# Varying a nanobody against RidA

The target is the bacterial enamine deaminase RidA.

Target sequence: MERIGTREIAGARAAEAVATEDLIFFSGITAKDTSLSAADQTSWCLQRLDQLLEQLGEDQGSVLMIHIWLSDMRYFGAMNKAWNHWIDKENPPARTCVSGELHRPDILVEVVATAARTAGTEGR

Starting nanobody, numbered sequentially rather than by an antibody scheme: EVQLVESGGGLVQPGGSLRLSCAASGFTFSSYKMYWVRQAPGKGLEWVATIRLLSGTKYYVDSVKGRFTISRDNAKKSLYLQMNSLRAEDTAVYYCARRKGPGLRHRGPDLGNLYRGQGTLVTVSS

Structure prediction before any mutation:
Amino acid sequence: MERIGTREIAGARAAEAVATEDLIFFSGITAKDTSLSAADQTSWCLQRLDQLLEQLGEDQGSVLMIHIWLSDMRYFGAMNKAWNHWIDKENPPARTCVSGELHRPDILVEVVATAARTAGTEGR
Amino acid sequence: EVQLVESGGGLVQPGGSLRLSCAASGFTFSSYKMYWVRQAPGKGLEWVATIRLLSGTKYYVDSVKGRFTISRDNAKKSLYLQMNSLRAEDTAVYYCARRKGPGLRHRGPDLGNLYRGQGTLVTVSS
């Protein structure tokens, strides 16, 4: 069991990611600058996901599932624009998108991912 | 559609150098690890080098360590392999590669599950 980024997050102790032998579970990712548009908040989240995957020797191709939370479905089109720019259209992950009250009103997008752990210690 | 186009191969004497290039399109290049793999005449595919997304972490097969350098330019969507001190056993078709998906757990990339280009031939001969 490997953990990265264990710290106080919004008043609670949590890890940014927890990896088993086969799977990686990511904490919800929200943009650092919440003054950004929904598209730019989405892009930030996906870029942060890339950084976390890299720390574990993986990349976007290892992502199995992404759960997208929007503060309001009016942002669905803007979120999809950022998504389609990032995604491999030939090998996309499973995805769901819902709306809900996020923990601050200026957070428009939260990204929750699960990925496969496929790399060994050498060559990853 | 994922496309990878290798270039820079050629004939070189032992001890010589070559620089291979790869142009990538059809995917978000900066979101993927990239690989060089090679196939010597009559042999199977062999992993050569890996570079992570942000140009920080690089890995090499032992036989090329200290002689080859993998690099990338995410703005240009390009991957490179600088090959120095070339030996006859480095003769191969070299491929720029990206994994198609997670595949089975491996110490290197799953060689049966790659996007790769047409390759560029490197011949090291006297």

All structures and binding effects here come from computation, not from experiment.

## Serine 31 to methionine

What happens on changing serine 31 to methionine in the binder's CDR1 loop? Predicted affinity decreases. Neither version can be placed reliably on the target, so contacts offer no explanation. The starting sequence remains the incumbent, the best design so far and the basis for the next change.

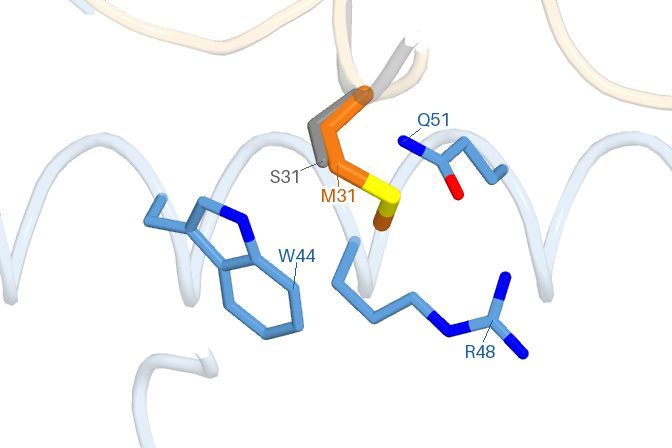
Serine 31 to methionine, with the old binder overlaid on the new pose, the old side chain gray, the new one orange and target Trp44, Arg48 and Gln51 blue. In every panel, a dashed line is a polar contact in that particular model; only those that persist from model to model count as bonds in the text.

## Tyrosine 32 to phenylalanine

What about changing the neighboring tyrosine 32 to phenylalanine? This design is predicted to bind far more tightly and becomes the incumbent. A well-defined pose emerges, with Phe32 resting against target Asp59, Gln60 and Asp88. Only a hydroxyl is removed, which suggests that the site suits the ring but poorly accommodates that extra group.

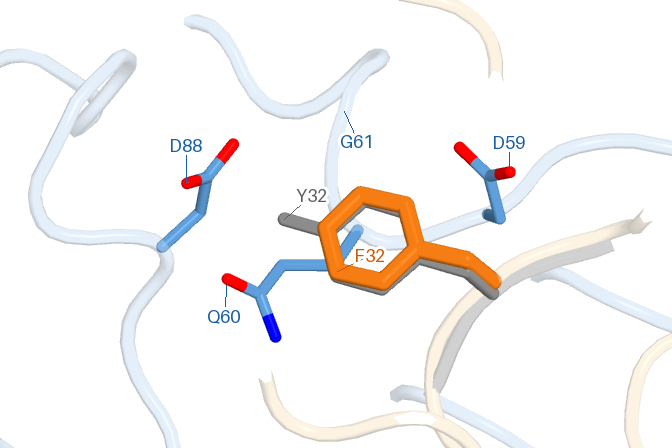
Tyrosine 32 to phenylalanine, beside target Asp59, Gln60, Gly61 and Asp88.

## Arginine 52 to glycine

How does CDR2 respond to changing arginine 52 to glycine? The design is expected to be a weaker binder, so Arg52 stays. Arginine lies against target Glu54 and hydrogen bonds to the backbones of target Glu54 and Gly123, whereas glycine only grazes Glu54. Binder Lys33 and Trp47 also lose contacts with target Arg124, and a new backbone hydrogen bond from binder Leu53 apparently cannot compensate.

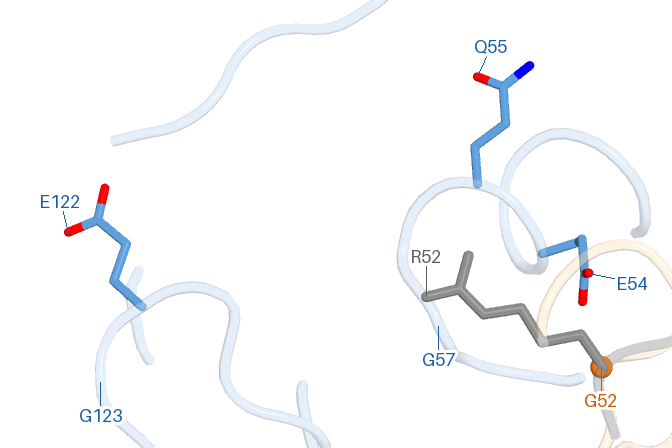
Arginine 52 to glycine, near target Glu54, Gly57 and Gly123.

## Phenylalanine 32 to arginine

With target aspartates nearby, what follows from changing phenylalanine 32 to arginine? Predicted affinity decreases sharply, and Phe32 is kept. Arg32 forms salt bridges with target Asp59 and Asp88, but binder Arg99 loses its bridges to target Glu58 and Asp59 and its hydrogen bond to target Ser62. The two arginines may compete for one acidic patch.

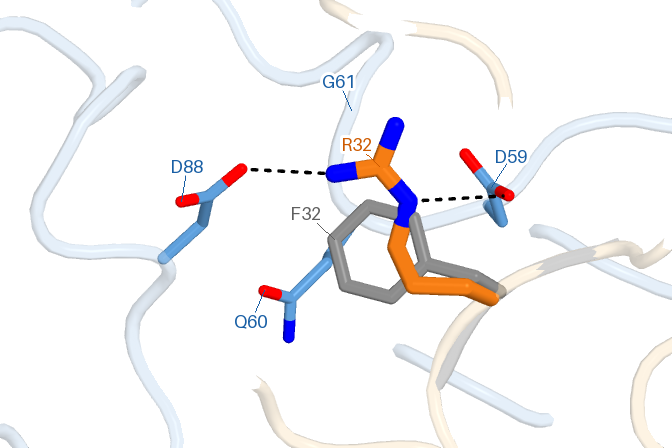
Phenylalanine 32 to arginine, with target Asp59, Gln60 and Asp88.

## Tyrosine 59 to proline

What does changing tyrosine 59 to proline do in CDR2? The design is predicted to bind far more weakly and is set aside. Tyr59 lies along target Glu122, Gly123 and Arg124 and hydrogen bonds to the Glu122 backbone. Proline hardly reaches this stretch, and its rigid ring may also distort the binder's backbone.

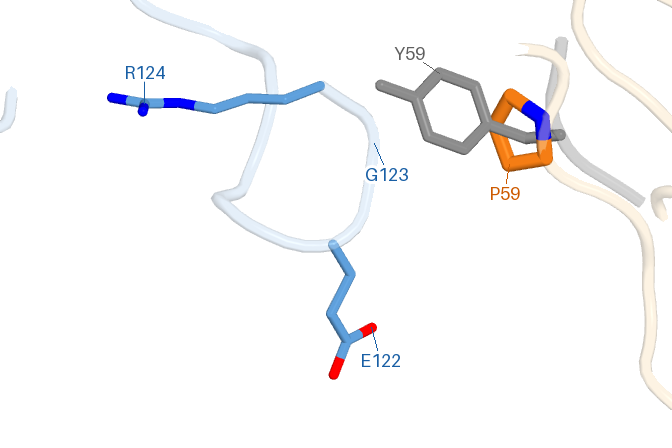
Tyrosine 59 to proline, alongside target Glu122, Gly123 and Arg124.

## Arginine 105 to serine

In CDR3, what comes of changing arginine 105 to serine? Predicted affinity is essentially unchanged, and the incumbent stands. A salt bridge to target Asp22 gives way to glancing contact with target Thr118 and Ala119. That bridge probably contributes little, as is common when water competes for charged groups.

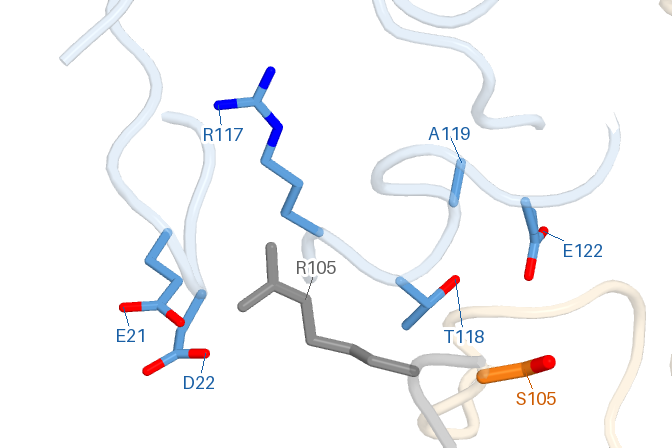
Arginine 105 to serine, near target Asp22, Thr118 and Ala119.

## Tyrosine 115 to tryptophan

How does changing tyrosine 115 to tryptophan, at the end of CDR3, affect binding? Predicted affinity decreases, so Tyr115 is retained. Tyrosine hydrogen bonds to target Glu90 and Asn91, while tryptophan merely brushes Glu90. This polar loop seems to favor a well-placed hydroxyl over a larger ring.

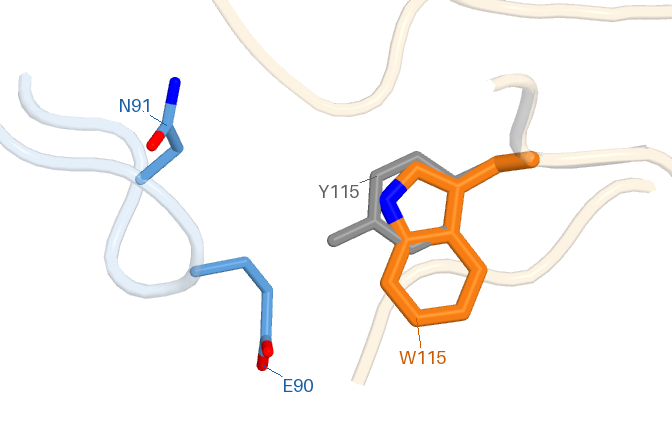
Tyrosine 115 to tryptophan, beside target Glu90 and Asn91.

## Glycine 103 to arginine

What results from changing glycine 103 to arginine within CDR3? The design is expected to bind about as well as the incumbent, which keeps its place. Either residue only skims target Thr118, so the added charge finds no partner. Some contacts elsewhere disappear, including the bridge from binder Arg99 to target Glu58, without evident cost.

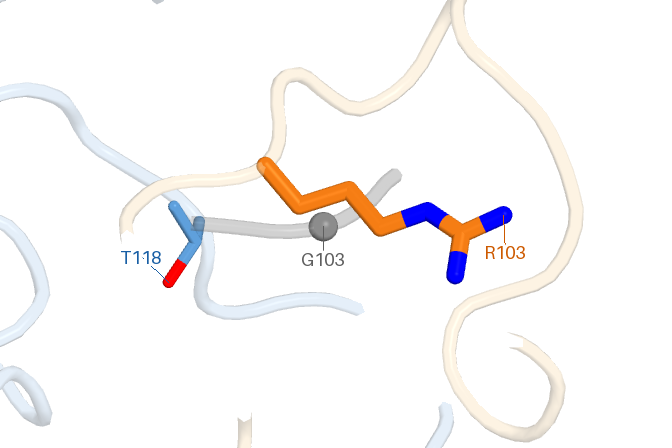
Glycine 103 to arginine, next to target Thr118.

## Serine 31 to asparagine

Back in CDR1, what about changing serine 31 to asparagine? This is expected to be a much weaker binder, and Ser31 stays. Serine hydrogen bonds to target Asp50 and Trp86, and its backbone pairs with that of target Gln60. Asparagine still rests against Gln60 but loses those bonds, while binder Thr28 loses its bonds to the backbone of target His85 and Trp86.

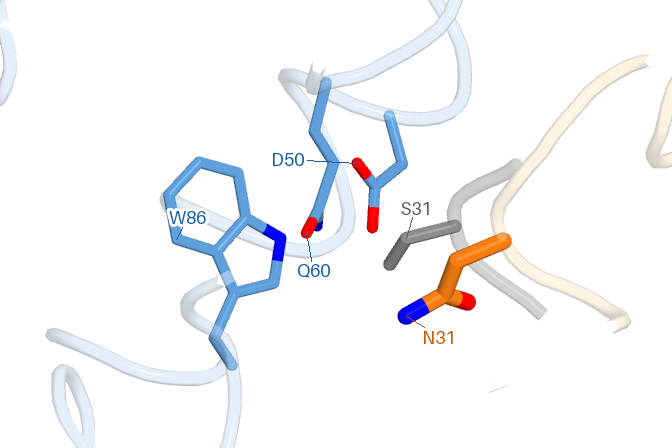
Serine 31 to asparagine, among target Asp50, Gln60 and Trp86.

## Serine 31 to histidine

And how does changing serine 31 to histidine fare? Predicted affinity decreases steeply, leaving the incumbent in place. Histidine contacts and hydrogen bonds to target Gln60, but the bonds to target Asp50 and Trp86 vanish, as do those from binder Thr28. Since methionine, asparagine and histidine are all larger than serine, limited room is a plausible common cause.

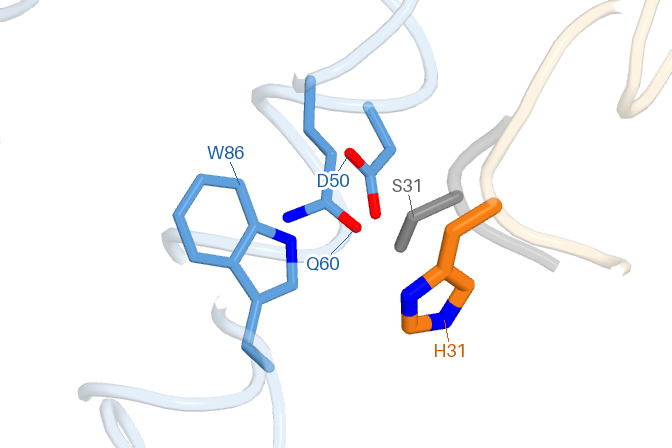
Serine 31 to histidine, with target Asp50, Gln60 and Trp86.

## Arginine 98 to serine

At the base of CDR3, what is the effect of changing arginine 98 to serine? The design is predicted to bind much more weakly, so Arg98 remains. Arginine forms a salt bridge with target Asp88, and without it no dependable pose is found. Unlike binder Arg105, it appears to be an anchor, though it may also support the loop's shape.

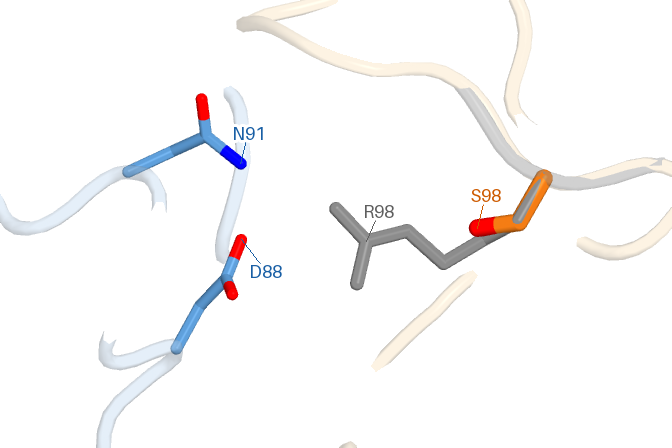
Arginine 98 to serine, overlaid on the earlier pose near target Asp88 and Asn91.

## Proline 109 to leucine

Where does changing proline 109 to leucine, also in CDR3, lead? Predicted affinity increases, and Leu109 joins Phe32 in the incumbent. Neither proline nor leucine touches the target consistently. Elsewhere, binder Arg99 and Arg107 gain packing against target Thr118 and Arg117, respectively, while polar contacts with target Glu58, Gly123 and Arg124 are lost. The benefit is probably indirect, perhaps because removing proline lets the loop settle differently.

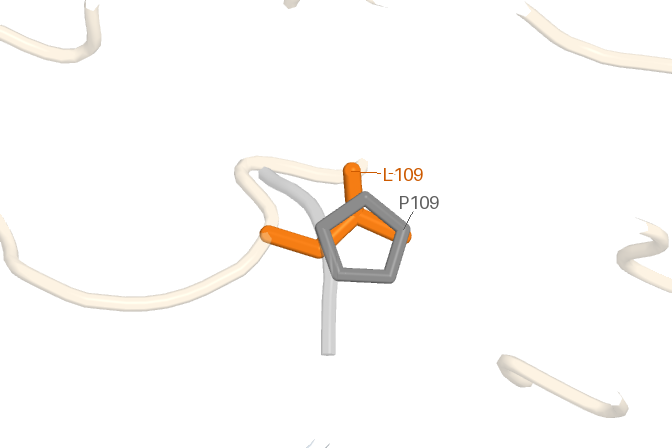
Proline 109 to leucine, with no target residue near enough to draw.

## Arginine 52 to isoleucine

What happens with a branched hydrocarbon in CDR2, on changing arginine 52 to isoleucine? The design is expected to be a far weaker binder and is dropped. Arginine sits against target Glu54 and hydrogen bonds to its backbone, whereas the isoleucine design has no reliable placement. Together with the glycine result, this suggests a need for both reach and a hydrogen bond donor.

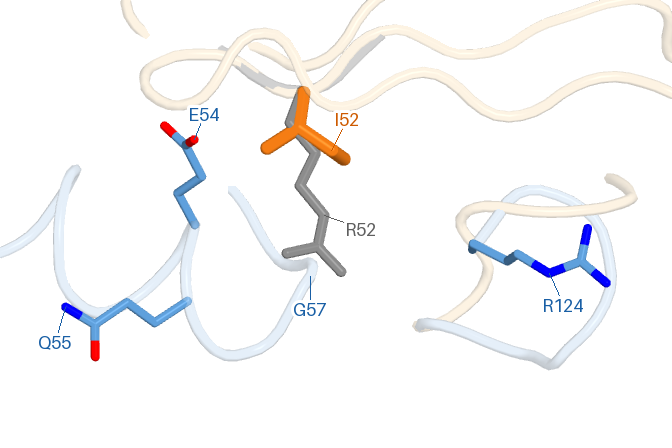
Arginine 52 to isoleucine, overlaid on the earlier pose near target Glu54, Gln55, Gly57 and Arg124.

## Lysine 100 to tyrosine

How does changing lysine 100 to tyrosine in CDR3 turn out? The design is predicted to bind more weakly, so Lys100 is kept. Both residues make only marginal contact with target Asn91, and the contacts do not explain the difference.

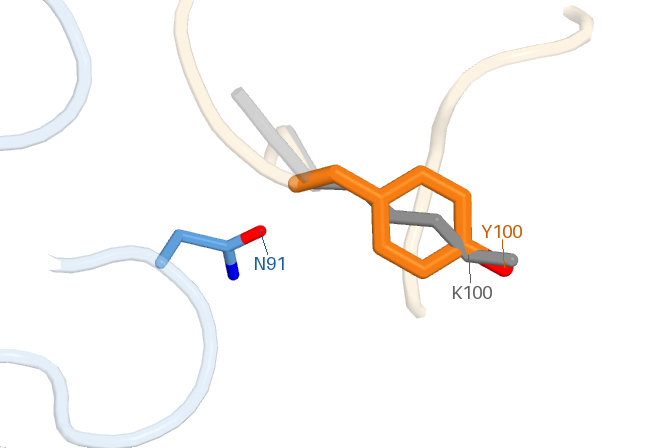
Lysine 100 to tyrosine, near target Asn91.

## Threonine 50 to tyrosine

What follows from changing threonine 50 to tyrosine in CDR2? Predicted affinity decreases greatly, and Thr50 stays. Threonine nestles against target Gly123 and hydrogen bonds to its backbone, while tyrosine leans on target Glu122 instead. Binder Lys33 and Arg99 also lose packing against target Gly57 and Thr118, respectively, so the bulky ring may shift the surrounding interface.

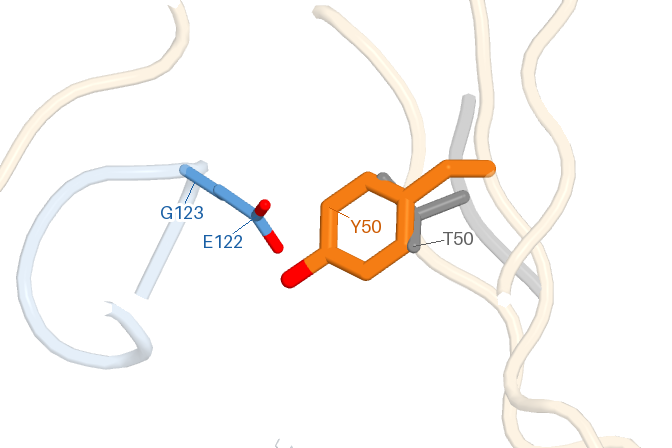
Threonine 50 to tyrosine, beside target Glu122 and Gly123.

## Phenylalanine 32 to proline

How does CDR1 respond to changing phenylalanine 32 to proline? A much weaker binder is expected, and the incumbent holds. Phenylalanine fits against target Asp59, Gln60 and Asp88, but with proline the pose becomes uncertain. Proline lacks the broad aromatic face and may also bend the loop.

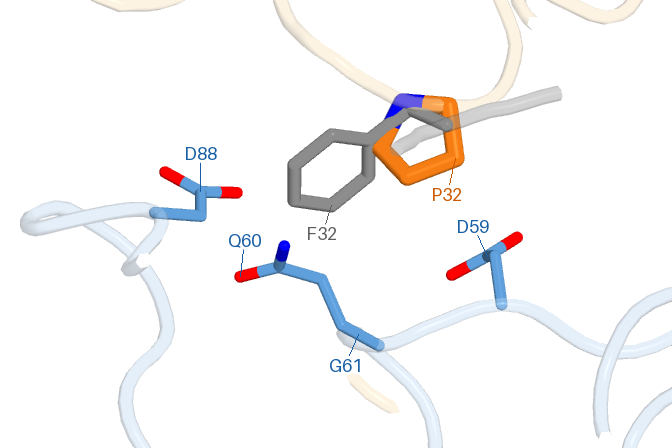
Phenylalanine 32 to proline, with target Asp59, Gln60, Gly61 and Asp88.

## Leucine 53 to serine

What does changing leucine 53 to serine do in CDR2? The design is predicted to bind more tightly and becomes the incumbent. Leucine presses against target Asp50, Glu54 and Asp59, whereas serine scarcely meets Glu54. Binder Leu54 also loses a backbone hydrogen bond, and binder Arg99 some packing. Lost contacts alone cannot explain the gain, but a small polar residue may leave the target's carboxylates better hydrated than leucine does.

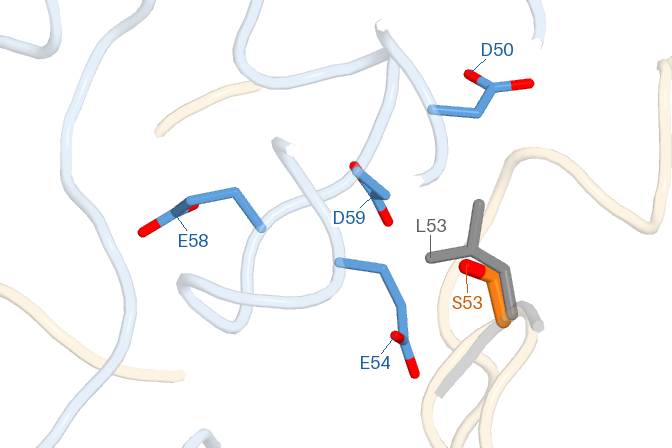
Leucine 53 to serine, near target Asp50, Glu54, Glu58 and Asp59.

## The design with Phe32, Ser53 and Leu109

The best design overall combines tyrosine 32 to phenylalanine, proline 109 to leucine and leucine 53 to serine. It has a confidently modelled interface and is predicted to bind far more tightly than the start.

Final sequence: EVQLVESGGGLVQPGGSLRLSCAASGFTFSSFKMYWVRQAPGKGLEWVATIRSLSGTKYYVDSVKGRFTISRDNAKKSLYLQMNSLRAEDTAVYYCARRKGPGLRHRGLDLGNLYRGQGTLVTVSS

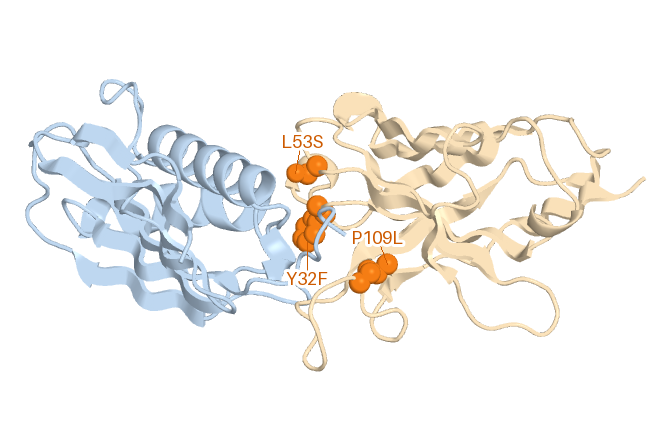
The final complex, with the target pale blue, the binder pale orange and its changed side chains Phe32, Ser53 and Leu109 as orange spheres.

## What RidA wants from a binder

In CDR1, the predictions favor a small serine at 31, beside target Asp50 and Gln60, and phenylalanine at 32, against target Asp59, Gln60 and Asp88. In CDR2, they favor Arg52 reaching the backbone of target Glu54, a small polar residue at 53, and compact Thr50 and aromatic Tyr59 near the target's C-terminal tail.

In CDR3, they favor Arg98 paired with target Asp88, Tyr115 hydrogen bonding to target Glu90 and Asn91, lysine over tyrosine at 100, and leucine over proline at 109. Binder Arg99 also bridges to target Asp59, although no design tests it directly.

The predictions argue against extra bulk at binder positions 31 and 50, proline at 32 or 59, and removing Arg52 or Arg98. Although the site is acidic, adding arginine at 32 or 103 brings no predicted gain, so the placement of positive charge appears to matter more than its amount.